# Substitutions at a minibinder interface on a redoxin domain-containing protein

The target is a redoxin domain-containing protein from an unclassified member of the Methanomassiliicoccales.

Target sequence: MAEKVYGLNVGDKAPDFELPKEDNEPVRLSSFIGKRPVILAFYPSDFGMMCTVEIKGLKEYYPQLKDICTLLPISTNTTYSHGNWIIALDLPFSLLSDRDGKVSRMYDVMPDPNDIAYGYLEGGRSYRCVFILDLKGVIRYKWAPEDPSLEPDYDELVRVCTELMKER

Starting binder sequence: GILELVESIETEEQRKEAVEELQKLKEQVENQEIRDVIDDAVYILKYQKMPEAREQAAGLVRTVLKLLEAQ

In silico complex, binder last:
């Protein structure tokens, strides 16, 4: 099986977007650029088994992350699903709703119909992919696993954000 | 009703029945936002482990019913 390559690359300028968080208030990426590194964590679905493992990992590390970066998890779920998941897991951060998949497509993290992942992601859900943006909005870190059972290295996320904060 | 059906899921056959009933409900709903919440509930029932799937899907079904009443 050919190696699957998805997601924008390190060195790419992150496309701007505006997405609603769980209470329907808009969140614009560019409002955070220049202030702190930004973690964009695309995931397939609220309540997904590996998605839950990942989001709980981010919750565990959030005390270390909250002062050195902006964390923006993104899925194609509704804001209502996000609201329920935040309550269920007592999440200390918001979730952004890319309901029509436009932002996920801009970041090249949406499976196309010929991709094996298309079927089991129901055709409207993204790959799991983590980007970290520097203070200029450039992608400096990318985690895009071929193995869906993997988690990102959360210590590495902290280290990368810490280093990028020094580039002010 | 559909909420009780989801809340009482214990078998794979009951899970499939709940998914089918949600998809039938979706066929009667024109509002895209409500249809999308139904899709979220269906996904949970298809791919998540019990008993969490039952509780989480029921939460979204309650949201669907509230949104339908508000129309």

The complexes are computer-predicted structures, and each effect on binding is judged from how those predicted interfaces score, not from any measurement.

## Helices 3 and 4 over Tyr80 and Phe47

The first design puts alanine in place of Glu33 and leucine in place of Gln56 in the starting binder, which serves as the first working design. The pair is predicted to be detrimental, so the working design stays as it is. Glu33, on helix 3, hydrogen-bonds to the target's Tyr80 and lies against it; alanine keeps no steady contact there. On helix 4, Leu56 still touches the target's Phe47, as Gln56 did. The likeliest reason for the loss is that alanine is too short and nonpolar to replace the glutamate's hydrogen bond, though the two substitutions are not separated.

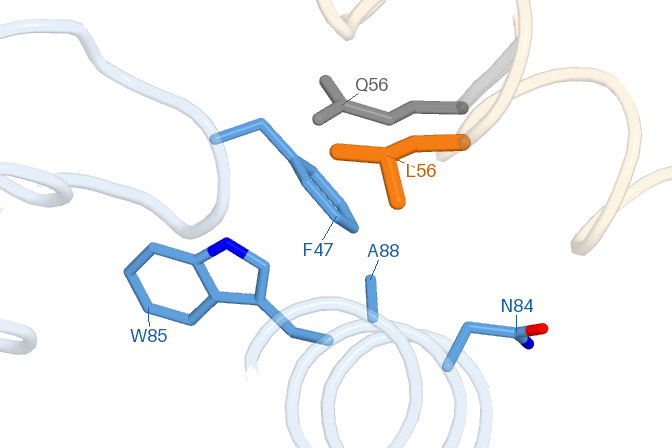
Leucine in place of Gln56 near the target's Phe47, Asn84, Trp85 and Ala88, with the old side chain in gray, the new one in orange and target residues in blue. Each close-up shows one of several predicted models, with close polar atoms joined by dashes; the text counts only contacts that most of the models share.

The next design carries leucine in place of Val37 and threonine in place of Leu60. Drop this one: it is predicted to bind the target far worse than the working design. Val37, on helix 3, contacts the target's Thr78 and Tyr80, while Leu60, on helix 4, covers the target's Ser81 and Asn84. The model settles on no reliable placement for the variant, so its new contacts cannot be read. Threonine is smaller and more polar than leucine, which may weaken the helix 4 contact, but the share of each substitution is unknown.

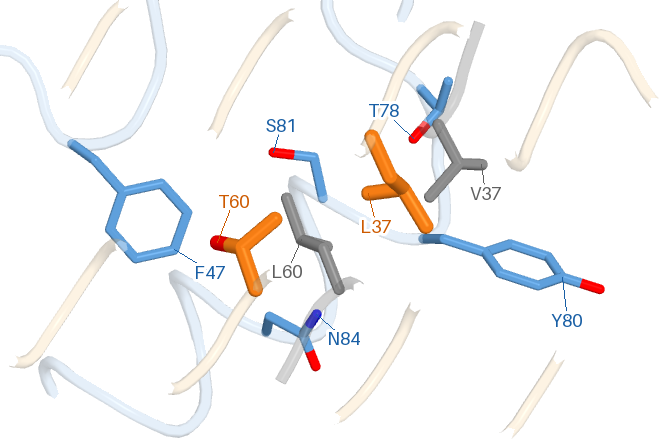
Leucine in place of Val37 and threonine in place of Leu60, near the target's Phe47, Thr78, Tyr80, Ser81 and Asn84.

## The charged face near Arg99 and Glu122

Serine in place of Glu33 and glycine in place of Tyr47 are evaluated together, and the resulting binder is predicted to be looser than the working design. Both positions are on helix 3, and both lose their steady contacts: Glu33 with the target's Tyr80, and Tyr47 with the target's Glu122, to which it also hydrogen-bonds. The binder's Asp40 now pairs with the target's Arg99 instead of its Arg125, and Asp36 comes close to the like-charged Glu122 of the target. A plausible reason is that serine and glycine are too small to hold the contacts of the longer side chains.

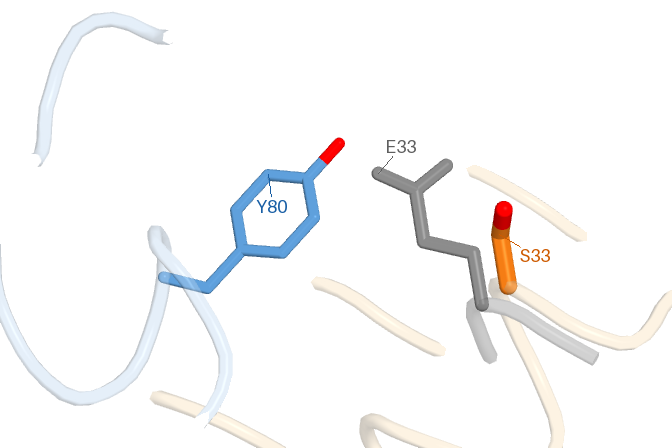
Serine in place of Glu33, beside the target's Tyr80.

Scored next is the variant with leucine in place of Asp36 and isoleucine in place of Leu67; the verdict is a predicted detriment. Asp36, on helix 3, forms a salt bridge with the target's Arg99, and Leu67, on helix 4, rests against the target's Tyr80. No dependable placement emerges for this variant, so its contacts are unknown. Leucine has no charge to offer Arg99, which probably contributes.

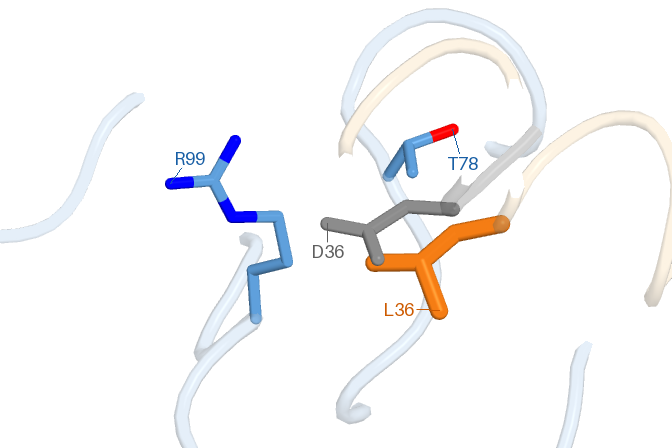
Leucine in place of Asp36, near the target's Thr78 and Arg99.

The following design has glutamate in place of Gln48 and phenylalanine in place of Leu67. It is not kept, since it is predicted to bind worse. The direct contacts barely change: Glu48, in the loop after helix 3, still touches the target's Phe47 and Gly48 and hydrogen-bonds to the backbone of its Met49, and Phe67 still meets the target's Tyr80. Nearby, the binder's Lys49 loses contact with Met49 and its Leu60 loses contact with Asn84. These small losses may matter, but the contacts do not clearly explain the result.

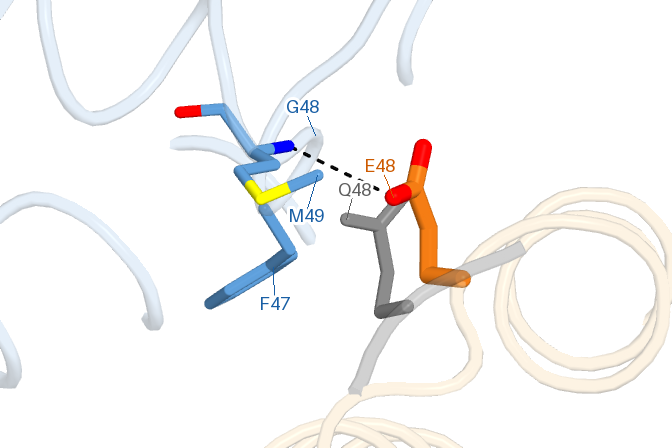
Glutamate in place of Gln48, near the target's Phe47, Gly48 and Met49.

## The pocket around Ser45, Gly48 and Tyr120

Here tryptophan in place of Tyr43 and asparagine in place of Gln56 are evaluated, and the resulting binder is predicted to be tighter than the working design, which it replaces. Tyr43, on helix 3, touches the target's Ser45, Glu122 and Arg125. Trp43 keeps Ser45 and Arg125, gives up Glu122, and adds Gly48 and Tyr120, including a hydrogen bond to the backbone of Tyr120. The binder's Tyr47 also reaches Tyr120, and Asn56 still touches the target's Phe47. Tryptophan's larger aromatic surface, with a polar group to spare, is a reasonable explanation, though asparagine may also contribute.

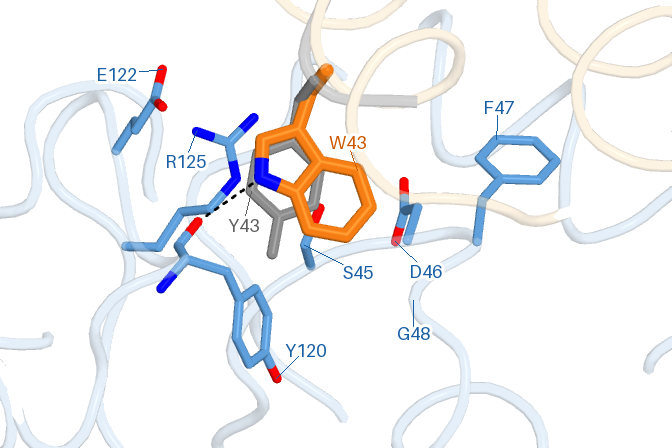
Tryptophan in place of Tyr43, near the target's Ser45, Asp46, Phe47, Gly48, Tyr120, Glu122 and Arg125.

Scored on this new working design, the variant with asparagine in place of Gln48 and isoleucine in place of Leu67 is predicted to be inconsequential, and the working design is unchanged. Asn48 keeps the hydrogen bond to the backbone of the target's Phe47 but no longer lies against that residue. Ile67 still covers the target's Tyr80. Elsewhere, Glu33 loses its hydrogen bond to Tyr80 and Lys46 its salt bridge with the target's Glu122, while Met50 gains contact with the target's Met49. Both replacements are close in character to the originals, which fits the small effect.

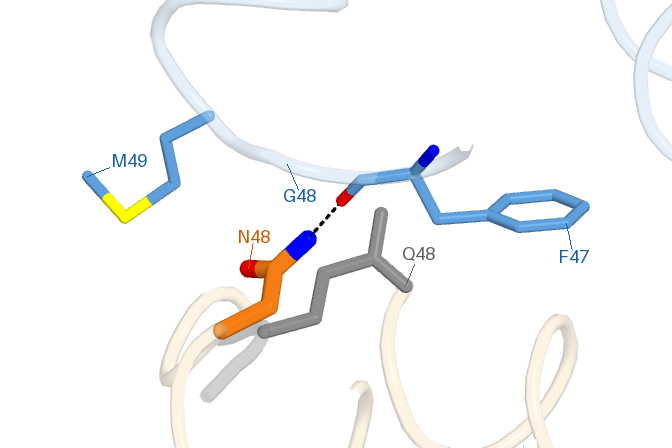
Asparagine in place of Gln48, near the target's Phe47, Gly48 and Met49.

The next design has glutamate in place of Asp36 and phenylalanine in place of Trp43. Drop it: the prediction is worse binding. Glu36 keeps the salt bridge with the target's Arg99 but stops lying against it, and comes near the like-charged Glu122 of the target. Phe43 still touches Ser45 and Gly48 but loses Tyr120, Arg125 and the hydrogen bond to the Tyr120 backbone. Phenylalanine is smaller than tryptophan and cannot form side-chain hydrogen bonds, a likely part of the loss.

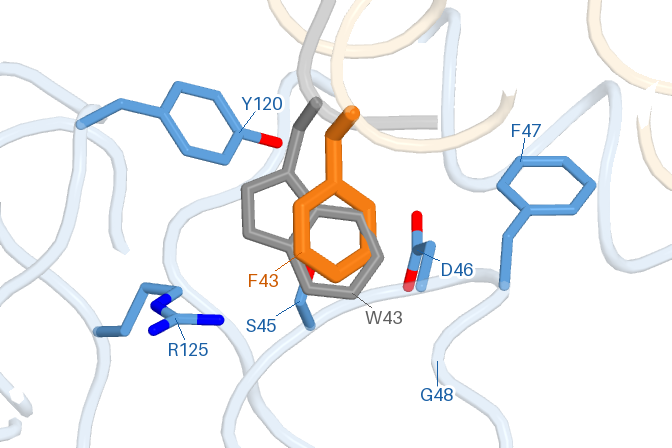
Phenylalanine in place of Trp43, near the target's Ser45, Asp46, Phe47, Gly48, Tyr120 and Arg125.

## Asp40 against Asn77, Thr78 and Arg125

It is proline in place of Asp40 and threonine in place of Ile44 that are being evaluated, and the binder is predicted to be far looser than the working design. Asp40, on helix 3, hydrogen-bonds to the target's Asn77 and Thr78, touches Ser81 and forms a salt bridge with Arg125; Ile44, one turn along, covers the target's Phe47. The variant has no trustworthy placement. Proline removes the acidic group and tends to break helices, so it is the more obvious suspect, but threonine's part is not isolated.

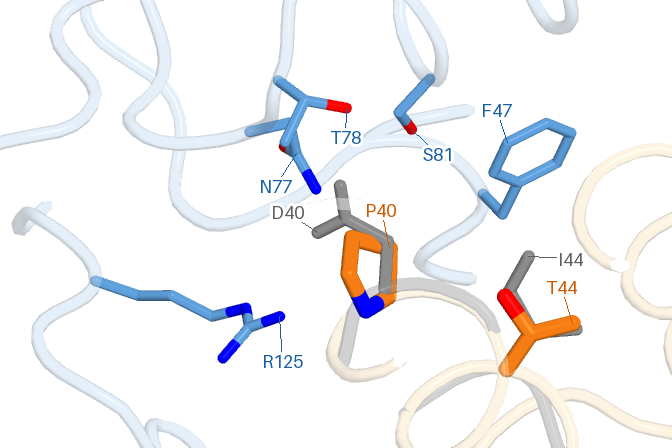
Proline in place of Asp40 and threonine in place of Ile44, laid onto the earlier design's pose, near the target's Phe47, Asn77, Thr78, Ser81 and Arg125.

Scored next, the variant with asparagine in place of Asp40 and serine in place of Asn56 is predicted to be strongly detrimental. Asparagine is nearly the same size as aspartate but uncharged, so it cannot keep the salt bridge with the target's Arg125. Asn56 touches the target's Phe47, and serine is a shorter stand-in. Again the model finds no convincing placement, so the loss of charge is only a probable reason.

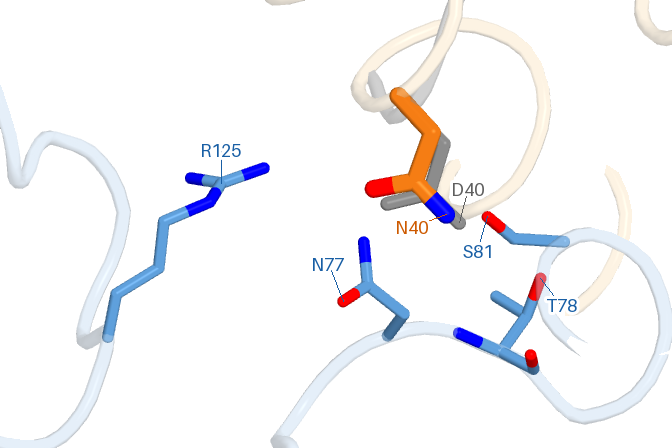
Asparagine in place of Asp40, laid onto the earlier design's pose, near the target's Asn77, Thr78, Ser81 and Arg125.

The following design places asparagine at Asp39 and arginine at Asp40. It is not kept, being predicted to bind far worse. Asp39, also on helix 3, makes only slight contact with the target's Arg99, whereas Asp40 holds its full set of contacts. With no reliable placement, the new contacts remain unknown. Arginine reverses the charge facing the target's Arg125, so repulsion is a likely reason.

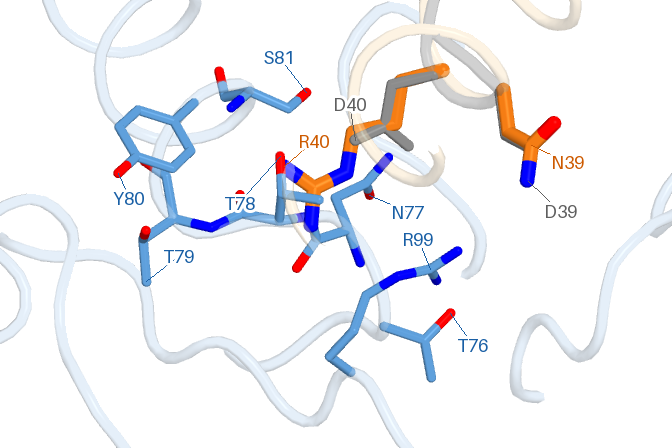
Arginine in place of Asp40 and asparagine in place of Asp39, laid onto the earlier design's pose, near the target's Thr76, Asn77, Thr78, Thr79, Tyr80, Ser81 and Arg99.

## From the Phe47 loop to Arg99

Tyrosine in place of Lys46 and tryptophan in place of Gln48 are evaluated together, and the resulting binder is predicted to be far looser than the working design. Lys46, on helix 3, loses its salt bridge with the target's Glu122, and Gln48 loses its contacts with the target's Phe47; neither replacement makes a steady contact. The whole binder shifts, and Trp43 gives up Gly48 and its hydrogen bond to the Tyr120 backbone. Two bulky aromatic side chains may not fit here, though which one moves the binder is unclear.

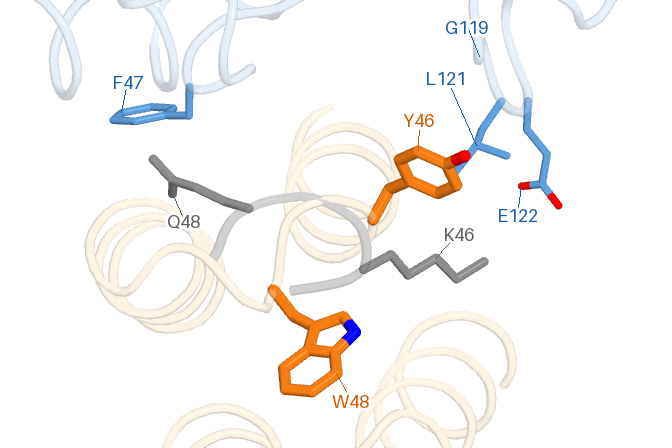
Tyrosine in place of Lys46 and tryptophan in place of Gln48, near the target's Phe47, Gly119, Leu121 and Glu122.

Scored next is the variant with isoleucine in place of Val37 and leucine in place of Asp39; it is predicted to be strongly detrimental. Ile37 keeps the contacts with the target's Thr78 and Tyr80, and Leu39 lies only at the edge of Arg99 and Arg125. The larger change is at Trp43, which loses Gly48 and the hydrogen bond to the Tyr120 backbone while turning toward Ser45, Leu121 and Glu122. Swapping an acidic residue for a greasy one near two arginines is a plausible cause, but the pair is not separated.

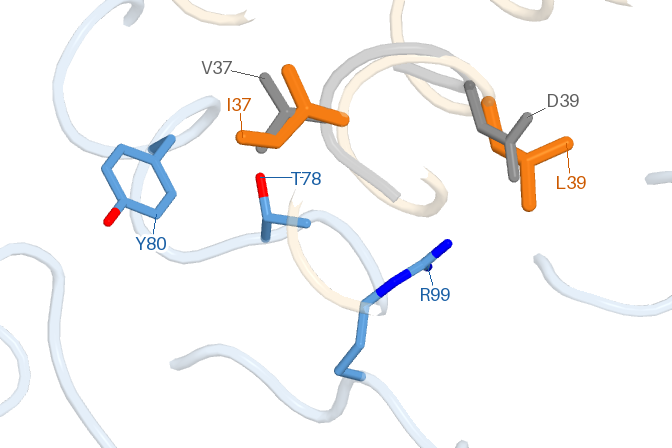
Isoleucine in place of Val37 and leucine in place of Asp39, near the target's Thr78, Tyr80 and Arg99.

## Helix 4 over Tyr80 and Asn84, and Ile44 over Phe47

The next design has glutamine in place of Leu60 and phenylalanine in place of Leu67. Drop it: the predicted binding is far worse. Leu60 covers the target's Ser81 and Asn84, and Leu67 covers its Tyr80. No firm placement results, so the contacts cannot be compared. Glutamine puts a polar group where a greasy one sits, which may be costly, but phenylalanine could share the blame.

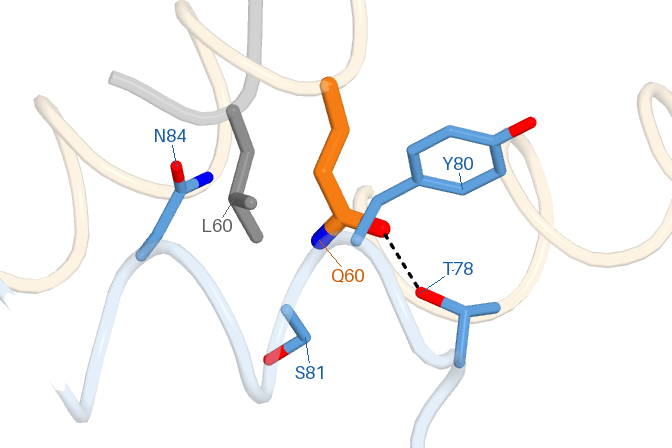
Glutamine in place of Leu60, near the target's Thr78, Tyr80, Ser81 and Asn84.

It is leucine in place of Ile44 and isoleucine in place of Thr63 that are being evaluated, and the binder is predicted to be tighter than the working design, which it replaces. Leu44 keeps its contact with the target's Phe47. On helix 4, Ile63 still rests on the target's Tyr80 but loses threonine's hydrogen bond to Asn84, and Leu60 also loses Asn84. The extra greasy surface against Tyr80 may outweigh those losses, though neither substitution is isolated.

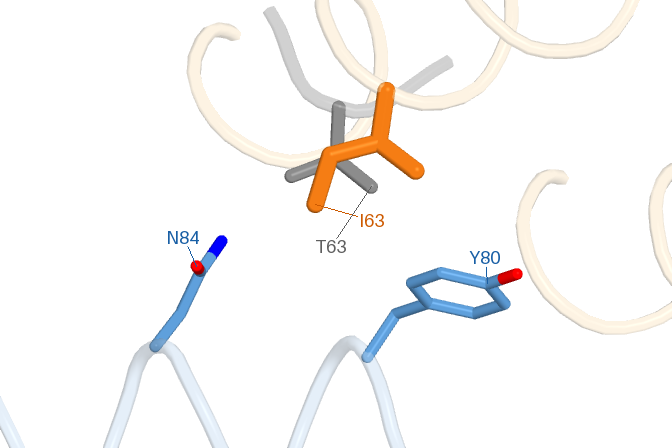
Isoleucine in place of Thr63, near the target's Tyr80 and Asn84.

Scored on that design, the variant with glutamate in place of Gln14 and isoleucine in place of Leu44 is predicted to be beneficial and becomes the working design. Position 14, on helix 2, has no steady contact with the target before or after. Position 44 returns to its starting residue and still covers the target's Phe47. The contacts do not explain the gain.

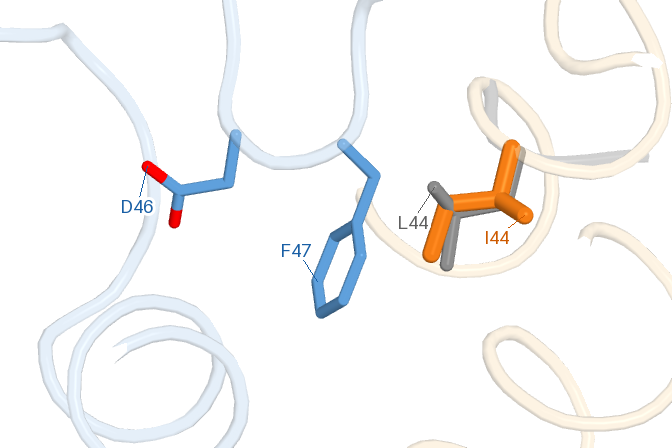
Isoleucine in place of Leu44, near the target's Asp46 and Phe47.

## The resulting binder

The last working design is the overall best, predicted to bind far better than the starting binder. It differs at four positions: Glu14, Trp43, Asn56 and Ile63.

Final binder sequence: GILELVESIETEEERKEAVEELQKLKEQVENQEIRDVIDDAVWILKYQKMPEARENAAGLVRIVLKLLEAQ

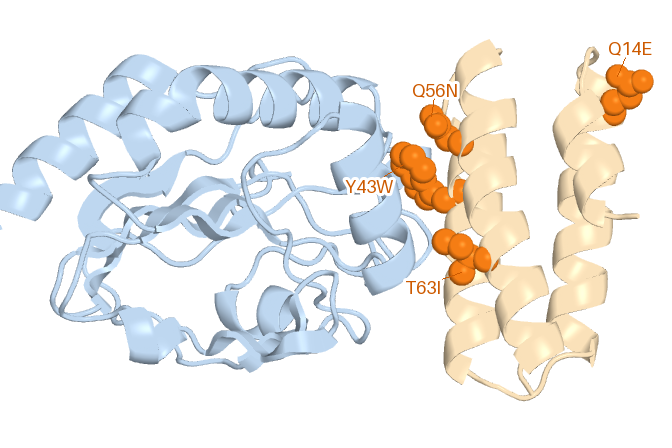
The whole final complex, with the target in pale blue, the binder in pale orange and the side chains that differ from the start as orange spheres.

## What this target wants from a binder

The predictions favor a helix 3 that presents acids and aromatics together. Asp40 is the clearest requirement: proline, asparagine and arginine all come out far worse, each alongside another substitution, and all three lack the negative charge that faces the target's Arg125. Asp36 suits Arg99; both leucine and the longer glutamate appear in weaker designs. Glu33 is best left to reach Tyr80, since alanine and serine both lose that contact.

At position 43, the predictions favor tryptophan, which fills the space by Ser45, Gly48 and Tyr120 better than tyrosine or phenylalanine appears to. Tyr47 supports it from the same helix, and glycine there gives up the contact.

The greasy positions need the right shape as well as the right character. Val37 is best kept, as leucine and isoleucine both occur in far weaker designs. Leu60 should stay nonpolar, with threonine and glutamine both in failed pairs. Isoleucine at 63 looks favorable against Tyr80, and position 67 seems to accept leucine or isoleucine more readily than phenylalanine. Either isoleucine or leucine can cover Phe47 from position 44, while asparagine at 56 appears in the improved designs.

The things to avoid are lost or reversed charge near Arg99 and Arg125, polar side chains at Leu60, and bulky aromatics at positions 46 and 48. Because every design changes two residues at once, most of these lessons are leanings, not proofs.